Sequence changes in a nanobody against a dienelactone hydrolase family protein

Target, a dienelactone hydrolase family protein from Enterobacterales: MNITQKKISYYCGATRLCGPLIYDADCQRLRPGIVLAPNMMGITASNIAQAIRVAEEGYIVLVADLYGLLPESAEQASAEMNALKDTNEERERMKAALRALAADPLTDTLRLGAMGFCYGGHCVLELARSGAPLRATVCIHGTLDTQRPAASGDIKGQVLVLNGAGDPFVTPEQIAQFSFEMASAGAGFQLINYAGTVHSFTYPRADVPGKMEYNETVSNHAFRTAFNVMDEAFA

Starting nanobody, numbered sequentially along the chain: QVQLQESGGGLVQPGGSLRLSCAASGSISSADSMGWYRQPPGKQREWVATINSEGKPYYADSVKGRFAISRDNAKNTVYLQMNDLKPEDTAVYYCNADWGGRSSWGQGTQVTVSS

This is the structural model for those sequences.
């Protein structure tokens, strides 16, 4: 196994975006492709490390460039997220990332999925809601609400939500509304609600008690579950 | 849910100034940040300025040195002082309050910079 990276440029309209494509260079066969949407901080070392972990499972992974820049602070990141969130451009950038991934010769275009963390979790759900040809969509500690709910037939594959039960950004009402949306849309859907767990539980440096906190045991369980669901969806 | 209302937009000549206000229907002291965003004609919404709960301001590169954001928690109001206005500053300006991933948005106020 030889996990390598190459930067690829792609466009959403006139906006140039650039993200790392991450894959096992020792494998020459077509493999399932995953668009990985990072948290609001963008394409950082932490988010690349998560993409490497996904690529080690035999996927080709494109880390989506949400903003076309790397934020220099949490405040800039939050502002860039607010500018993009719930706009048409948000979905178009996620579609552009999926097209860029699908264009790679190593990508099996019949086996595409998406995985996202925090804000990226919301982004991959928006991609699924948009009708993108995803066999699996995995939202990890991301918000579930939307301005444009899926209609019947919009969601093409399985949806997995991995949620911290104490996450202050994801209310019980959001979970109920999301479950209703998935049923109304006819989507296959699973949700795990991890007791004693809050936002950002997969990020080792998250340490804001009661709000954003790493949980190694839950993080490992969440990744194993995500890989199992993705493997099943791609079979 | 906090309602936000922008005011202070209008027509101004290049080099001129405007002050935008954003009045909130309730307390903004608990918001993680307050901010101004703008949508130029035919373009996507873009960030202009943010002020955090400690009163520290942040600016997009395109407005640094020309715009100043401030907040008055006692009045539940956020301001944007815009100086040295340019035609490219023409946009609908929106106020935002952010509670860590949940936002409230105003309806916007038009700013037009034209000779």
């Amino acid at each position: 196994m030889n996990i390598t990276q190459k930067k690829i440029s792609y466009y959403c309209g006139a906006t140039r975006l650039c993200g790392p494509l991450i894959y096992d260079a020792d494998c020459q066969r077509l493999r399932p492709g995953i668009v990985l949407a990072p948290n609001m901080m963008g394409i950082t070392a932490s988010n690349i490390a998560q993409a490497i972990r996904v690529a080690e499972e035999g996927y080709i992974v494109l880390v989506a460039d949400l903003y076309g820049l790397l934020p220099e602070s949490a405040e800039q990141a939050s502002a860039e997220m607010n500018a993009l969130k719930d706009t048409n451009e948000e979905r178009e950038r996620m579609k552009a990332a999926l097209r860029a991934l699908a264009a790679d010769p190593l990508t099996d275009t019949l086996r595409l999925g998406a995985m996202g963390f925090c804000y990226g979790g919301h982004c991959v759900l928006e991609l699924a809601r948009s009708g993108a040809p995803l066999r699996a969509t995995v939202c990890i500690h991301g918000t579930l609400d939307t301005q444009r709910p899926a209609a019947s037939g919009d969601i093409k594959g399985q949806v997995l939500v991995l949620n911290g039960a104490g996450d202050p950004f994801v209310t019980p009402e959001q979970i109920a509304q999301f479950s209703f949306e998935m049923a109304s849309a006819g989507a296959g859907f699973q949700l795990i609600n991890y007791a004693g767990t809050v936002h950002s539980f997969t990020y080792p440096r998250a340490d804001v008690p009661g709000k954003m906190e790493y949980n190694e045991t839950v993080s490992n369980h969440a990744f194993r579950t995500a890989f199992n669901v993705m493997d099943e969806a791609f079979a | 849910q906090v309602q936000l209302q922008e005011s202070g937009g209008g027509l101004v000549q290049p080099g001129g100034s405007l002050r935008l206000s954003c009045a909130a229907s309730g307390s903004i002291s608990s918001a993680d940040s307050m901010g101004w965003y703008r949508q130029p004609p035919g373009k996507q919404r873009e960030w202009v300025a943010t002020i955090n709960s400690e009163g520290k301001p942040y600016y997009a590169d395109s407005v640094k040195g020309r715009f100043a954001i401030s907040r008055d928690n006692a009045k539940n109001t956020v301001y944007l002082q815009m100086n040295d206005l340019k035609p490219e500053d023409t946009a609908v300006y929106y106020c935002n309050a952010d509670w860590g991933g949940r936002s409230s948005w105003g309806q916007g106020t038009q700013v037009t910079v034209s000779s």

All structures and binding changes here were predicted by computation, and none was measured.

Variant 1. Under T50R and N96R, predicted affinity for the target fell sharply. In the starting design, which was the first template, CDR2 Thr50 only grazed target Ala79, and CDR3 Asn96 grazed target Asn82. With both arginines, the nanobody could not be placed reliably. Two long, charged side chains may have crowded this target helix, though neither could be blamed individually.

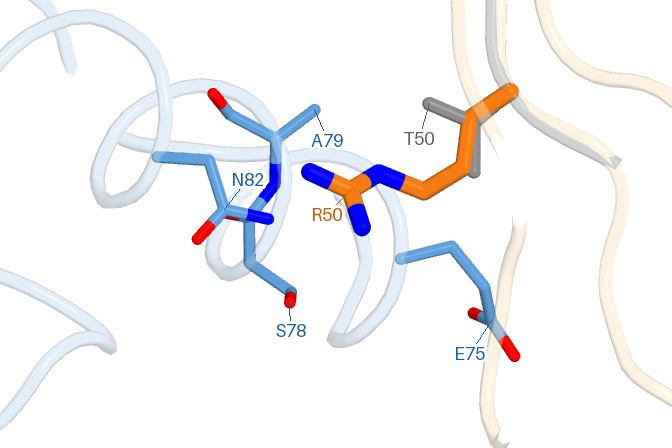
T50R laid onto the template's pose near target Glu75, Ser78, Ala79 and Asn82, with the old side chain gray, the new one orange and target residues blue. In every panel, a dashed line is a polar contact in that particular model; a bond that most other predictions lack is treated as absent in the text.

Variant 2. As for N96T, the nanobody ended up binding far worse in the prediction. Asn96's slight contact with target Asn82 gave way to an uncertain binding mode. Threonine is short and branches near the backbone, which may have suited the spot poorly, but the contacts offered no firm explanation.

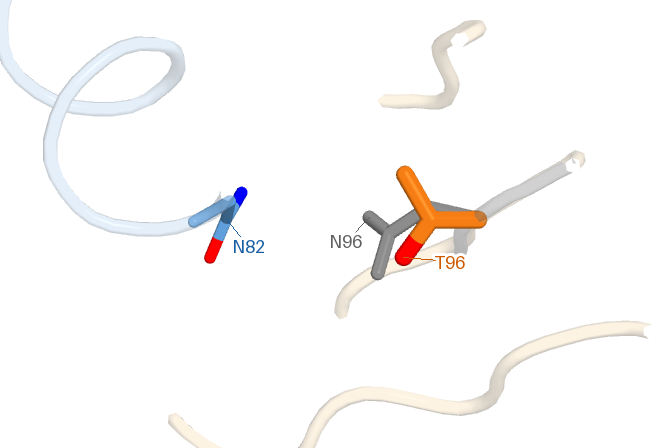
N96T laid onto the template's pose beside target Asn82.

Variant 3. N96M likely favored complex formation, according to the model. Met96 settled against target Asn82, which asparagine had only brushed, although framework Tyr37 lost its hydrogen bond to that same residue. A flexible, nonpolar side chain presumably filled the gap better than a short polar one. This became the template.

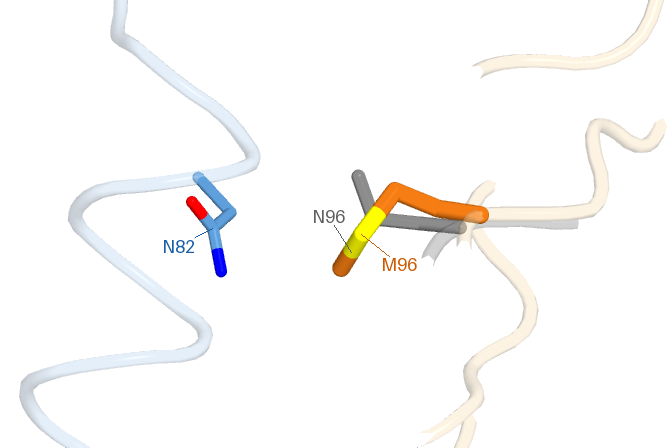
N96M beside target Asn82.

Variant 4. Owing to Y58R, the modelled complex weakened greatly. CDR2 Tyr58 had rested against target Glu75, and with arginine no dependable pose emerged. A positive charge beside a glutamate looked attractive on paper, but it apparently could not replace the aromatic ring.

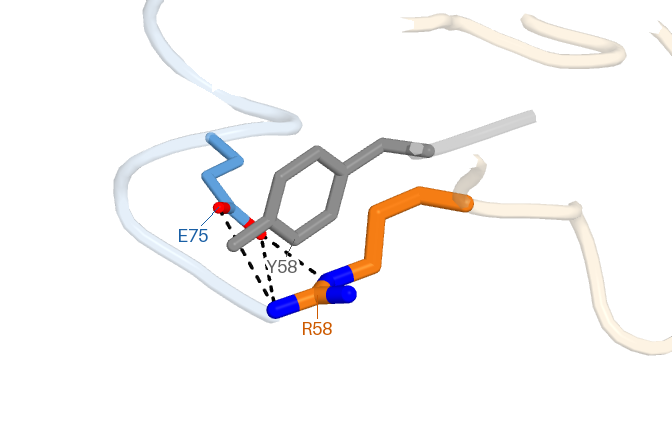
Y58R beside target Glu75.

Variant 5. Per the model, binding after G100L and G101F moved upward relative to the template. Both CDR3 glycines had skimmed target Phe169, with Gly101 also near target Lys85. Leu100 now lay against target Met40 and Phe169, while Phe101 nestled among target Met40, Met81, Cys118, Thr143, Phe169 and His199. Burying nonpolar side chains in this largely hydrophobic pocket probably drove the gain, though their separate shares were unknown. Both were carried into the template.

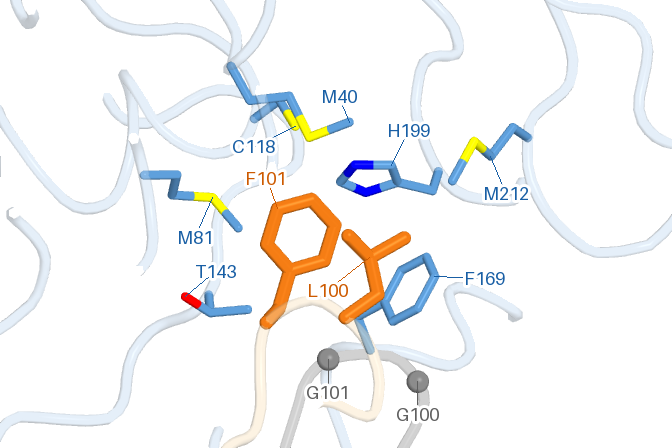
G100L and G101F among target Met40, Met81, Cys118, Thr143, Phe169, His199 and Met212.

Variant 6. Under Y58N, computed affinity went down. Tyr58 had both hydrogen-bonded to target Glu75 and leaned on it, whereas Asn58 made only glancing contact with target Ser73, Glu75 and Gln76. The nanobody's Tyr37 also lost a hydrogen bond to the backbone of target Ala79. Asparagine seemed too short to do tyrosine's job.

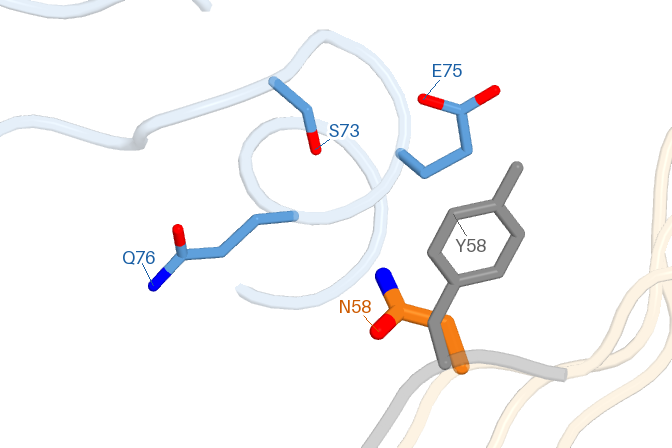
Y58N near target Ser73, Glu75 and Gln76.

Variant 7. With Y58H and S103A, the nanobody ended up a much poorer predicted binder. His58 kept ring contact with target Glu75 but lacked the hydrogen bond. In CDR3, Ala103 brushed target Asn82 just as serine had. The missing bond was the more visible suspect, but the two changes were not separated.

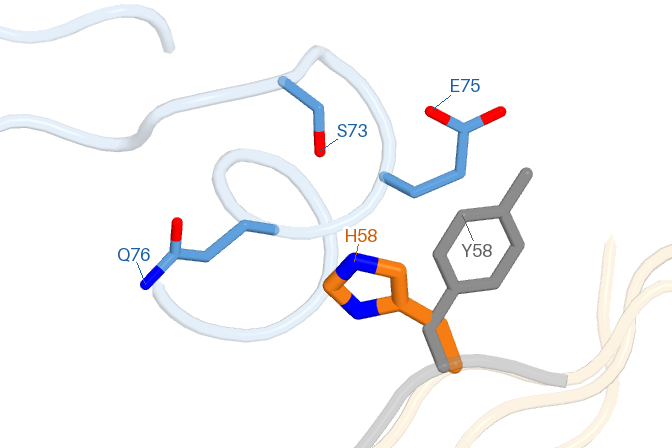
Y58H near target Ser73, Glu75 and Gln76.

Variant 8. D98F was predicted to strongly disfavor complex formation. CDR3 Asp98 had hydrogen-bonded to target Ser78 and Asn82, and the phenylalanine variant found no convincing placement. A bulky ring with no hydrogen-bonding groups was probably a poor match for this polar spot.

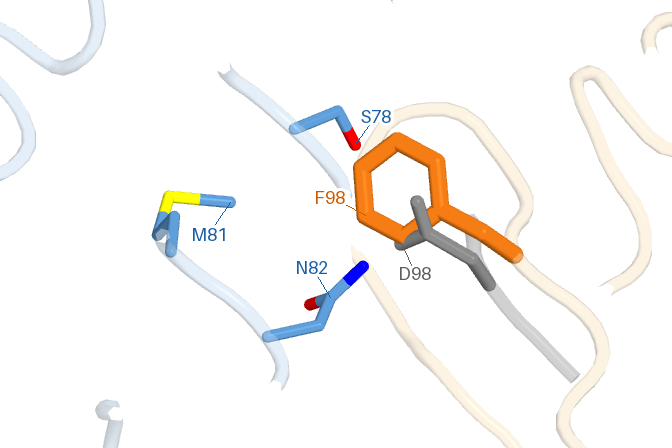
D98F near target Ser78, Met81 and Asn82.

Variant 9. Owing to Y58F and L100Y, the predicted complex weakened substantially. Phe58 stayed against target Glu75 but had no hydroxyl to bond with it. Tyr100 kept leucine's contact with target Phe169 while trading target Met40 for Met212. Either change could have been costly, although the lost Glu75 bond echoed variants 6 and 7.

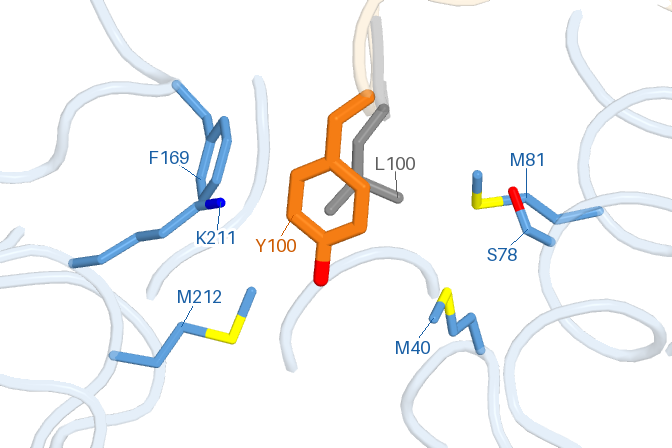
L100Y among target Met40, Ser78, Met81, Phe169, Lys211 and Met212.

Variant 10. After L100F alone, modelled binding moved downward from the template. Phe100 retained target Met40 and Phe169 and added Met212, but other nanobody residues lost ground. Phe101 came away from target Met40, framework Trp105 left target Asn82, and Tyr37 lost its bond to the target's Ala79 backbone. The larger ring seemed to gain contact by unsettling the fit around it.

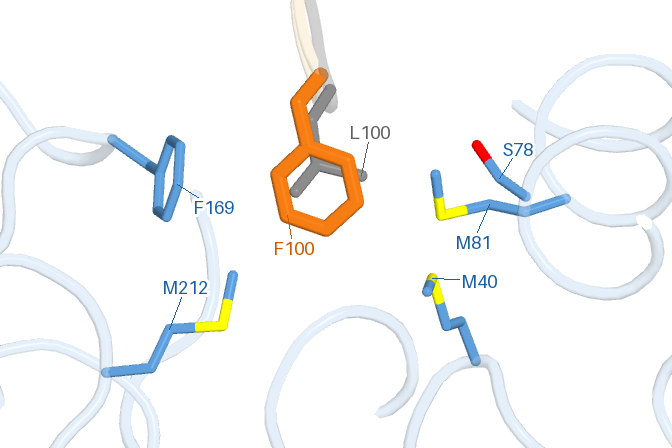
L100F among target Met40, Ser78, Met81, Phe169 and Met212.

Variant 11. Under T50H and F101A, expected affinity dropped steeply. Thr50 had only a slight contact with target Ala79, but Phe101 had occupied the hydrophobic pocket, and the variant had no trustworthy pose. Alanine would have left that pocket mostly empty, though the bulkier His50 may also have contributed.

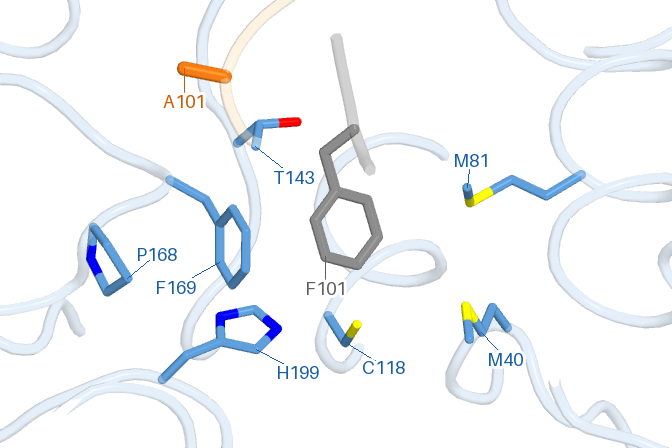
F101A laid onto the template's pose among target Met40, Met81, Cys118, Thr143, Pro168, Phe169 and His199.

Variant 12. As for M96Q and F101I, the nanobody came out binding far worse in the model. The changes replaced both the methionine against target Asn82 and the ring in the pocket, and the pose became uncertain. Glutamine is more polar than methionine, and isoleucine lacks phenylalanine's reach and flat face, so either could have mattered.

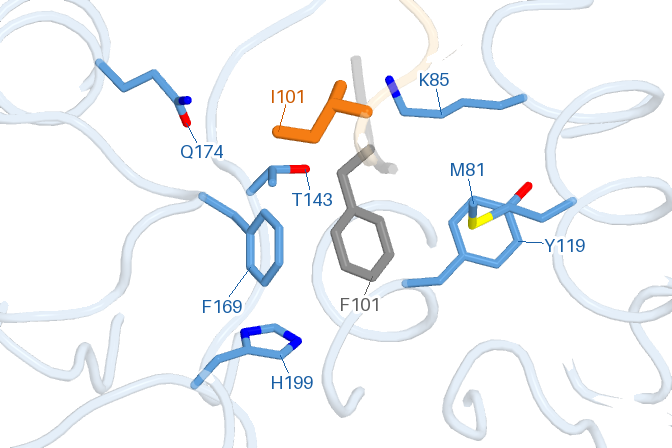
F101I laid onto the template's pose near target Met81, Lys85, Tyr119, Thr143, Phe169, Gln174 and His199.

Variant 13. D32R likely favored complex formation, going by the prediction. CDR1 Asp32 had made no consistent target contact, whereas Arg32 hydrogen-bonded to target Ser78. Meanwhile the nanobody's Asp98 lost its own bond to Ser78, and Tyr37 lost both its backbone bond and its packing with target Ala79. Arginine's reach plausibly helped, but the contacts alone did not explain the net gain. This became the template.

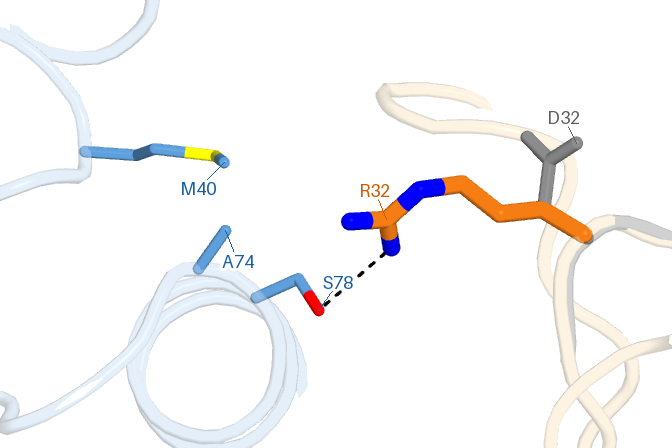
D32R near target Met40, Ala74 and Ser78.

Variant 14. Owing to D98Q and F101V, the computed complex weakened severely. Asp98 had by then only light contact with target Ser78 and Asn82, while Phe101 still filled the pocket. The variant could not be positioned with confidence. Valine was probably too small for the pocket, though a cost from Gln98 could not be excluded.

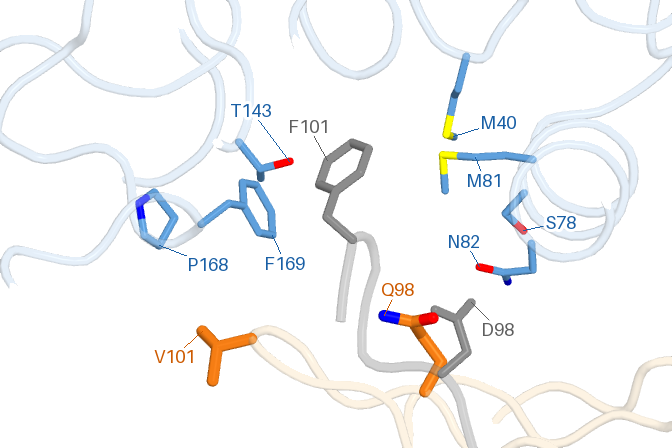
D98Q and F101V laid onto the template's pose near target Met40, Ser78, Met81, Asn82, Thr143, Pro168 and Phe169.

Variant 15. Per the model, binding after R32V and L100F moved downward. Val32 gave up arginine's bond to target Ser78 and found no lasting contact, while Phe100 again added target Met212. The nanobody's Asp98 regained its bond to Ser78, and Tyr37 recovered its contacts with target Ala79, but these evidently did not compensate. Since L100F had already scored worse alone, valine's share was unclear.

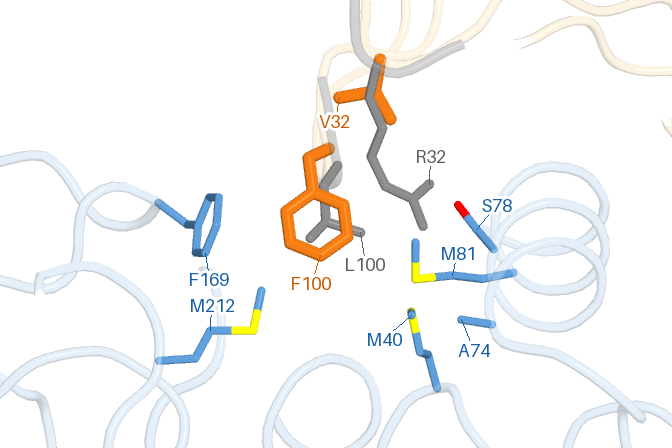
R32V and L100F near target Met40, Ala74, Ser78, Met81, Phe169 and Met212.

Variant 16. Under D98E, predicted affinity went down sharply. Glu98 hydrogen-bonded to target Ser78 and Asn82, which aspartate had only brushed, and the nanobody's Tyr37 gained contact with target Ala79 and a bond to Asn82. However, Arg32 lost its Ser78 bond and sat near the like charge of target Lys211. Leu100 also left target Met40, and Phe101 left target Met81. The extra methylene seemed to buy hydrogen bonds at the expense of hydrophobic fit.

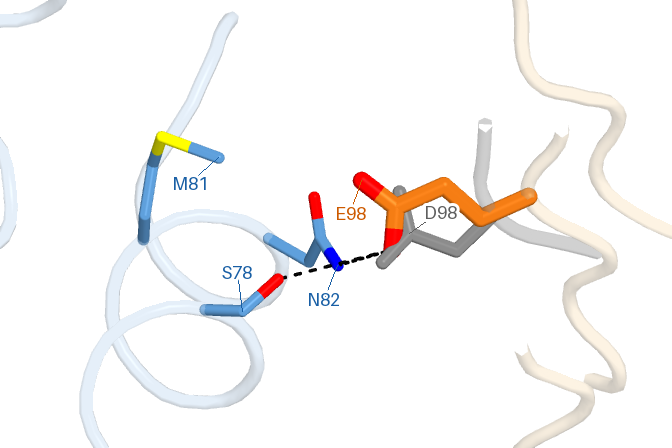
D98E near target Ser78, Met81 and Asn82.

The best design overall was variant 13, carrying D32R, N96M, G100L and G101F. It had a confidently modelled interface and was predicted to bind far better than the starting nanobody.

Final sequence: QVQLQESGGGLVQPGGSLRLSCAASGSISSARSMGWYRQPPGKQREWVATINSEGKPYYADSVKGRFAISRDNAKNTVYLQMNDLKPEDTAVYYCMADWLFRSSWGQGTQVTVSS

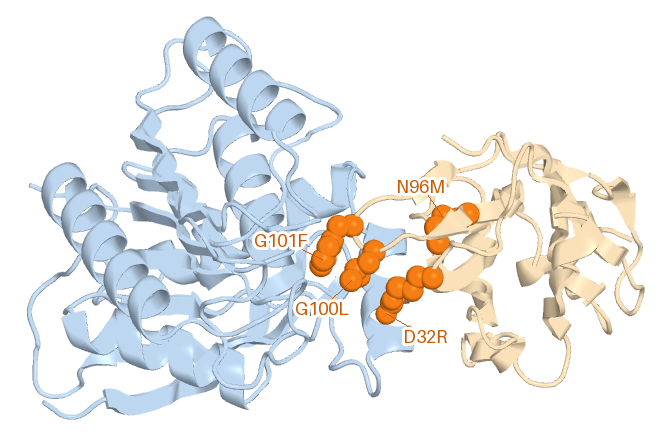
The whole final complex, with the target pale blue, the nanobody pale orange and side chains that differ from the start as orange spheres.

For this target, the predictions favored hydrophobic CDR3 side chains in the pocket around target Met40, Met81 and Phe169. That meant phenylalanine at nanobody position 101 and leucine at 100. Along the target's helix, they favored flexible, nonpolar Met96 against Asn82, long Arg32 bonding to Ser78, and Tyr58 offering Glu75 both a ring and a hydroxyl. Position 98 did best as a short aspartate.

The unchanged framework supplied the rest. Tyr37 and Trp105 lay against target Asn82, Trp47 against target Ala79 and Gln44 against target Glu89, while Arg45 bonded to the target backbone at Asn82, Ala83 and Lys85.

The predictions argued against replacing Tyr58, enlarging Asp98, or putting threonine at 96 or an aromatic ring at 100. Smaller residues at 101 and larger ones at 50 also fared badly, though only ever alongside other changes. An added contact was no guarantee of a predicted gain, particularly when it loosened the hydrophobic fit of CDR3.